# Editing a nanobody against an Acidaminococcus sensory transduction regulator

Target, the sensory transduction regulator from Acidaminococcus: MEYNKGNSKKGRDPMNKRAERFKKFIADQKVEGFTIEEPKSEPNNLVLFRSNFRMDGNLLPFGIFVDDTPFAMIRVVVVAEALRDDNEKEVTGLINQLNLKYKPYKFYIDGAKNLMAESCVIFRDGEDAVGDMLLFVLNLAQQDLGKEYKAIMQTVWGKGSEDKKQN

Starting nanobody, numbered sequentially along its chain: QLQLVESGGGLVQPGGSLRLSCEASGFISDSLSRYWYRQAPGKQRELVAFISSNGNSLYADSVKGRFTISRDNAKNTVYLQMNSLRPEDTAIYYCVTSDLGVRGYRRYWGKGTPVTVSS

All structures and binding effects described here are computed predictions, not measurements.

## The CDR3 loop

What does Y105R, in the binder's CDR3, do to the starting design, our first reference? It makes predicted binding much weaker. Tyr105 lies against the target's Pro61, Val77 and Ala80 and makes a backbone hydrogen bond to its Asn114. With arginine, the binder cannot be placed reliably, so there are no new contacts to compare. A flexible, charged side chain is probably a poor substitute for a ring on this largely nonpolar patch.

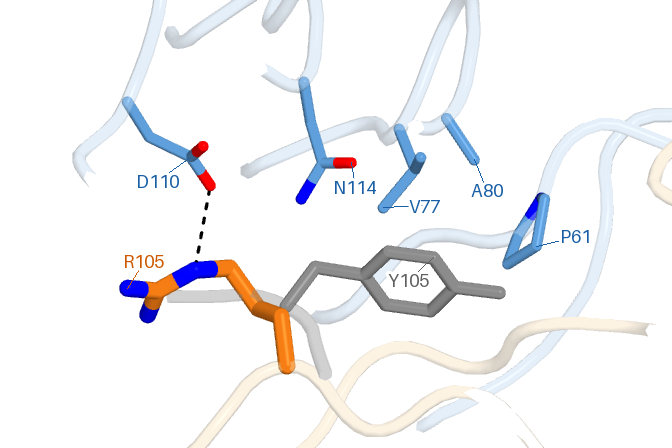
Y105R is shown with the old side chain in gray, the new one in orange, and target residues including Pro61, Val77 and Asn114 in blue. Dashes in these pictures mark polar contacts in a single prediction; the discussion ignores those that don't recur across predictions.

How does L100V, a shorter side chain in the same loop, fare? Predicted binding is far weaker. Leu100 nestles among the target's Pro61, Phe62, Arg75 and Val77, with a backbone hydrogen bond to its Arg50. The variant yields no dependable complex, but valine may simply be too short to fill this site.

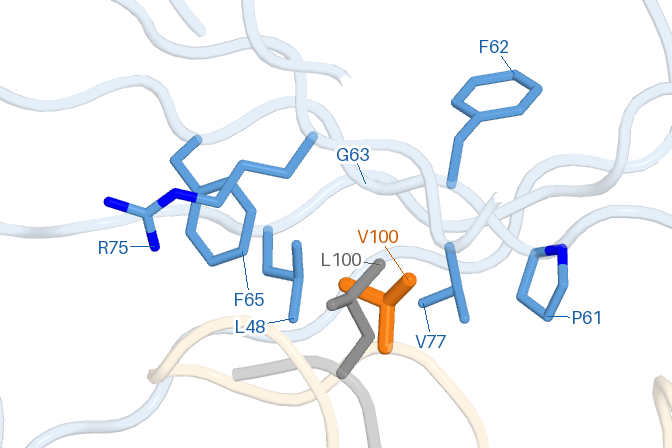
L100V appears beside target Pro61, Phe62, Arg75 and Val77.

## CDR2 and CDR3

What follows from S52N in CDR2? Predicted binding is stronger, and this variant becomes the reference. Ser52 has no consistent partner, whereas the binder's Asn52 rests against target Thr35. Nearby, binder Asn54 gains a hydrogen bond to the backbone of target Phe34. The longer amide side chain seems to bridge a gap that serine leaves open, helping the loop settle.

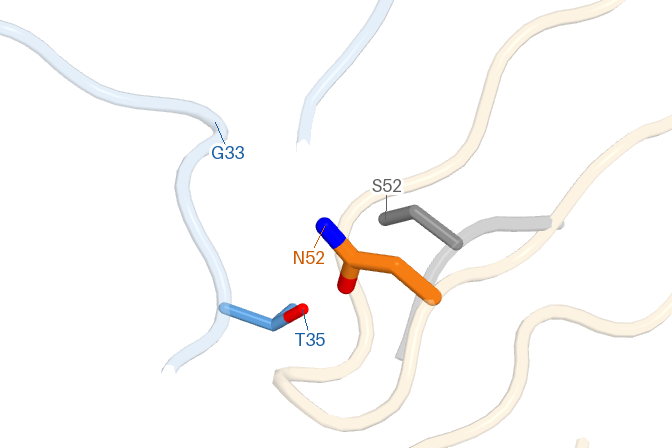
S52N is shown with target Gly33 and Thr35.

What happens when G101L gives a CDR3 glycine a side chain? The variant is predicted to bind much more weakly than the reference. Position 101 keeps its backbone hydrogen bond to target Arg75, but the neighboring binder residue Leu100 loses contact with target Pro61. Glycine takes little room and allows unusual backbone angles, so leucine may distort the loop.

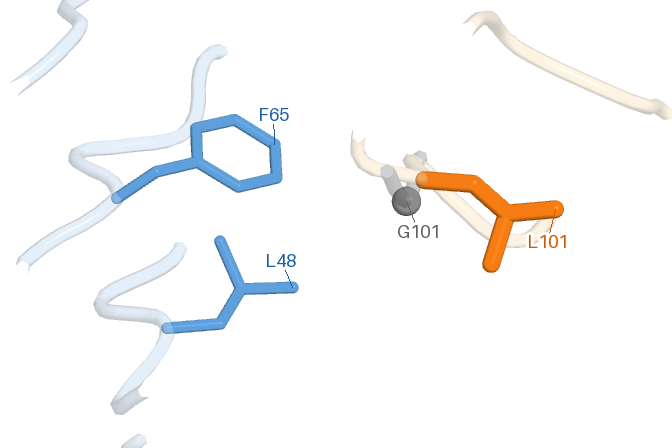
G101L is drawn next to target Leu48 and Phe65.

How does N54S/R107K, with one edit in CDR2 and one in CDR3, compare? Predicted binding weakens sharply, and no reliable arrangement of the two proteins emerges. In the reference, binder Asn54 bonds to the backbone of target Phe34, which a shorter serine might not reach. Binder Arg107, salt-bridged to target Glu81 in the starting design, only grazes that residue and target Ala80 in the reference. Neither edit is tested alone, so the loss cannot be assigned to either.

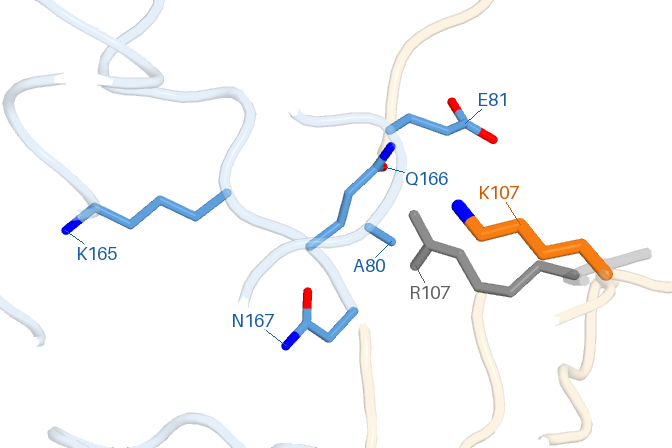
The R107K edit is shown near target Ala80, Glu81 and Asn167.

What about N52E/R107F, another pair across these loops? Much weaker binding is predicted. The edits put a negative charge where the binder meets target Thr35 and remove a positive charge near target Glu81. Either could be unfavorable, but without a trustworthy model of the complex, the contacts cannot say which matters.

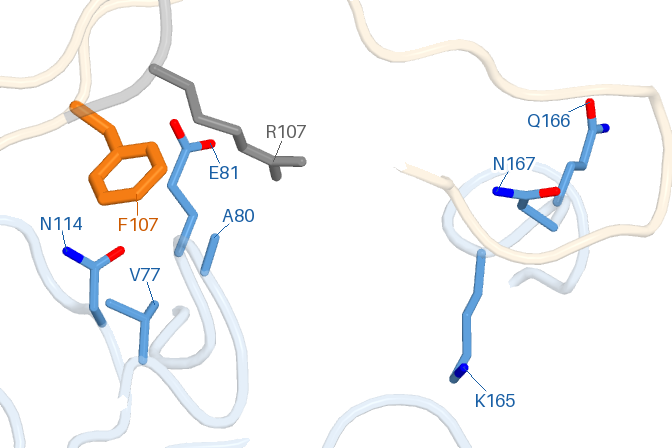
The R107F edit appears with target Val77, Ala80, Glu81 and Asn167.

## Side-chain size in CDR3 and CDR1

Does Y105I, a branched nonpolar residue in CDR3, strengthen or weaken predicted binding? It weakens it greatly. The reference's Tyr105 touches the target's Pro61, Val77 and Asn114, while the isoleucine variant has no well-defined placement. Since arginine also fares poorly here, the patch appears to prefer something particular to tyrosine, perhaps its broad, flat ring.

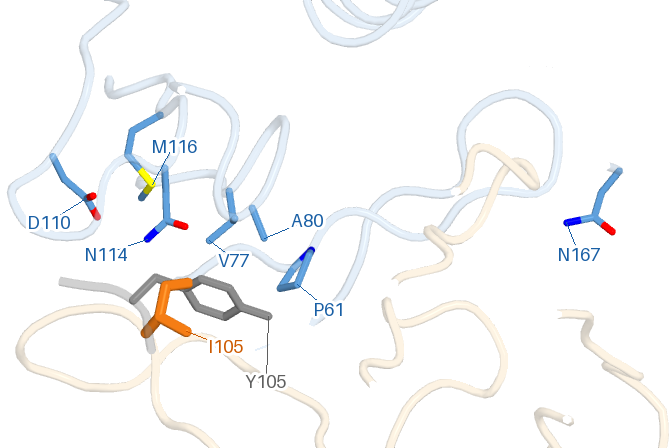
Y105I is shown among target Pro61, Val77, Ala80 and Asn114.

What does a ring at CDR3 position 100, from L100F, do? It strengthens predicted binding, and the reference now carries S52N/L100F. Phe100 keeps leucine's contacts and also reaches the target's Gly63 and Met116, which suggests that it fills the site more completely. Elsewhere, binder Tyr59 gains a backbone hydrogen bond to target Arg54.

The gain comes despite polar losses: binder Asp99 gives up its salt bridge with target Arg50, and binder Gly101 and Val102 lose their backbone hydrogen bonds to target Arg75. A good nonpolar fit may matter more here than those bonds.

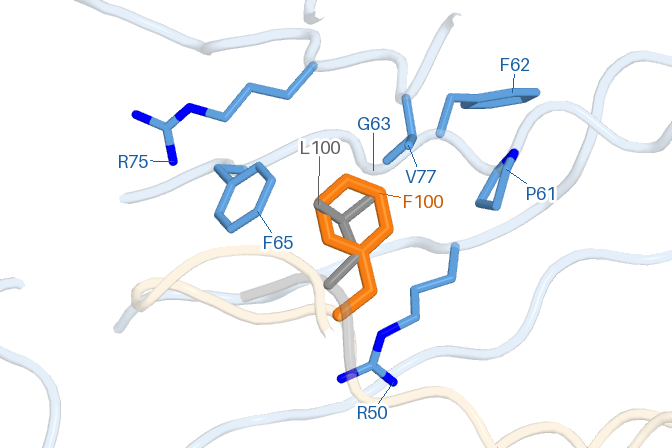
L100F is drawn with target Pro61, Phe62, Gly63, Arg75 and Val77.

How does the binder respond to Y35W/S53F, which enlarges one residue in CDR1 and one in CDR2? Its predicted binding becomes far weaker. In the reference, Tyr35 only brushes the target's Leu59 and Pro61, and Ser53 just reaches target Thr35. The variant's position on the target is uncertain. Larger rings might crowd the interface or reshape the loops, but the two effects cannot be separated.

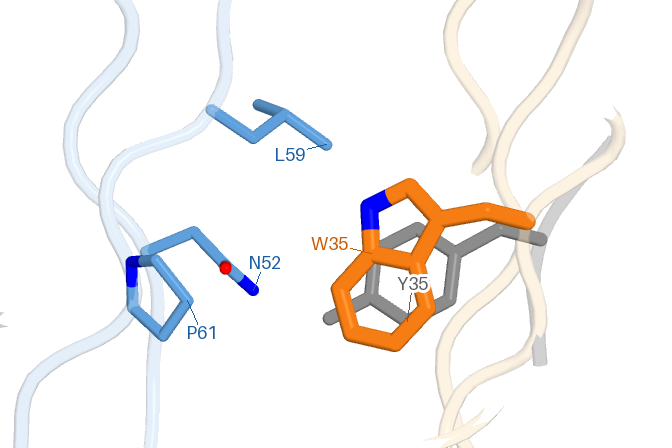
The Y35W edit is shown beside target Asn52, Leu59 and Pro61.

What difference does the added hydroxyl of F100Y make in CDR3? Predicted binding is much weaker. Tyr100 keeps most of phenylalanine's partners and forms a hydrogen bond to the backbone of target Arg75, while binder Leu58 gains contact with target Arg54. However, the ring no longer packs against the target's Arg75 or Met116. A hydroxyl is costly to remove from water and may shift the ring, so the new bond plausibly fails to compensate.

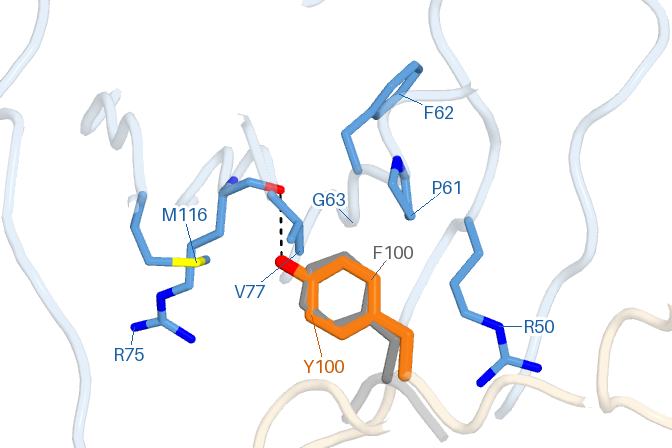
F100Y appears among target Arg50, Pro61, Arg75, Val77 and Met116.

And what of V102Y, two residues further along CDR3? The prediction is for much weaker binding. Val102 sits against the target's Glu42 and Phe65. Tyrosine keeps both, adds target Leu46 and restores a backbone hydrogen bond to target Arg75. These contacts do not explain the loss, a reminder that more contacts need not mean a better design.

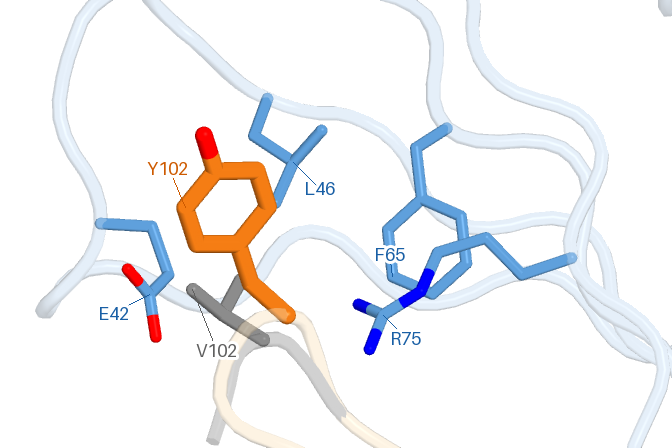
V102Y is shown with target Glu42, Leu46, Phe65 and Arg75.

## CDR1 and CDR2

What is the effect of F50S at the start of CDR2? Predicted binding falls steeply. Binder Phe50 leans on target Leu59, which serine hardly reaches. Binder Tyr59 also loses its bond to target Arg54, and binder Phe100 its contact with target Gly63, although binder Ser31 gains hydrogen bonds to the target's Glu37 and Arg50. The ring probably covers the nonpolar leucine and helps hold the binder's orientation.

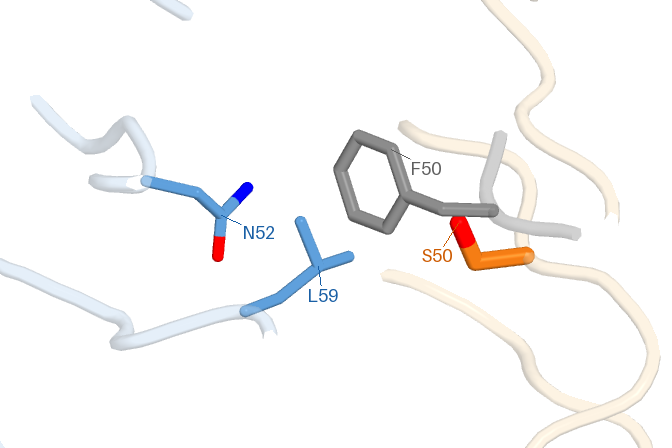
F50S is drawn beside target Asn52 and Leu59.

How does S33D/L58I, pairing a CDR1 edit with a CDR2 edit, turn out? Predicted binding is stronger, so both edits join the reference. Binder Ser33 has no lasting contact, whereas Asp33 forms a salt bridge with target Arg50. Ile58 touches target Leu59, as leucine does.

Binder Ser31 also gains a hydrogen bond to target Glu37 and a backbone one to target Arg50, and framework Gln44 meets target Gln166. Binder Phe100 loses its backbone bond to target Arg50 and its contact with target Met116. The new charge pair is a plausible source of the gain, but no variant isolates it.

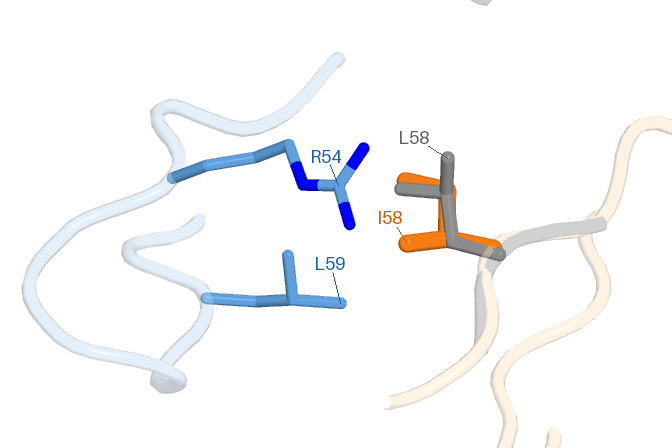
The L58I edit is shown with target Arg54 and Leu59.

What changes when S31Q lengthens a polar side chain in CDR1? Predicted binding stays about the same, and the reference keeps serine. Gln31 retains the contact with target Glu37 and the backbone hydrogen bond to target Arg50, but lacks serine's hydrogen bond to Glu37. That bond seems to contribute little.

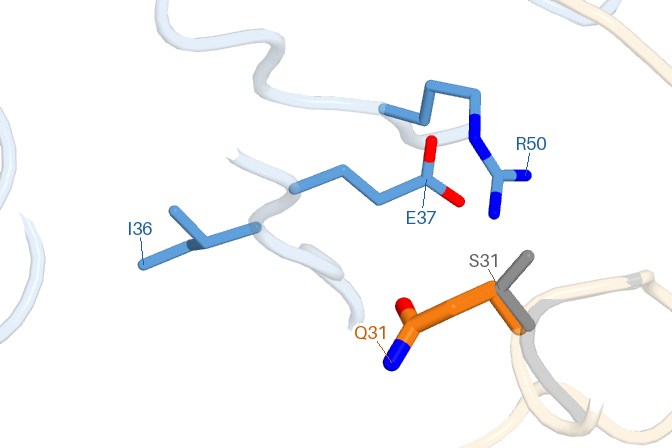
S31Q appears next to target Ile36, Glu37 and Arg50.

Where does N52H, an amide exchanged for a ring in CDR2, lead? It leads to far weaker predicted binding. In the reference, binder Asn52 touches target Thr35 and hydrogen-bonds to the backbone of target Gly33. Histidine keeps the Thr35 contact and bonds to that residue instead. Binder Asn54 loses its bond to target Phe34, binder Ile58 leaves target Leu59, and framework Arg45 loses its backbone bond to target Asn167. The bulkier ring may displace CDR2 and tilt the whole binder.

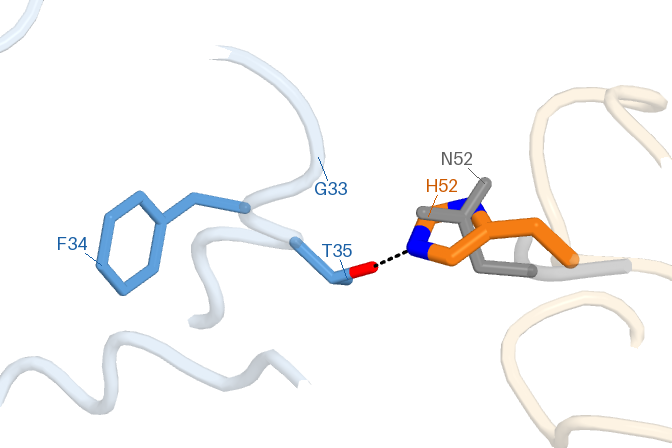
N52H is shown with target Gly33, Phe34 and Thr35.

## The whole interface

The best design carries S33D/S52N/L58I/L100F. Its predicted binding is much stronger than the starting design's, and its interface is modeled with confidence.

Its sequence is: QLQLVESGGGLVQPGGSLRLSCEASGFISDSLDRYWYRQAPGKQRELVAFINSNGNSIYADSVKGRFTISRDNAKNTVYLQMNSLRPEDTAIYYCVTSDFGVRGYRRYWGKGTPVTVSS

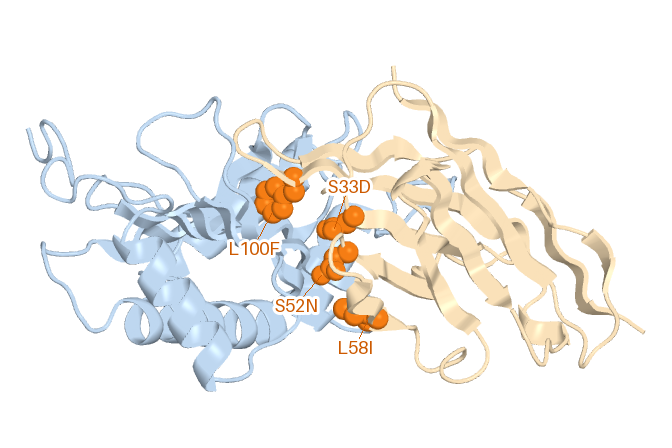
The final complex shows the target in pale blue and the binder in pale orange, with side chains that differ from the start as orange spheres.

In CDR3, the predictions favor two aromatic residues against the target's Pro61 and Val77: phenylalanine at position 100 and tyrosine at 105. Between them, they favor keeping the small Gly101 and Val102. In CDR2, they favor Phe50 against target Leu59 and asparagine at position 52, which together with binder Asn54 bonds to the target backbone at Gly33 and Phe34. Binder Asp33, facing target Arg50, and Ile58, beside target Leu59, are supported as a pair, while position 31 accepts serine or glutamine.

The predictions argue against valine or tyrosine at binder position 100, arginine or isoleucine at 105, serine at 50, histidine at 52, and the bulkier residues tried at 101 and 102. Overall, they favor well-fitted rings on the target's nonpolar patches and compact polar side chains along its exposed backbone.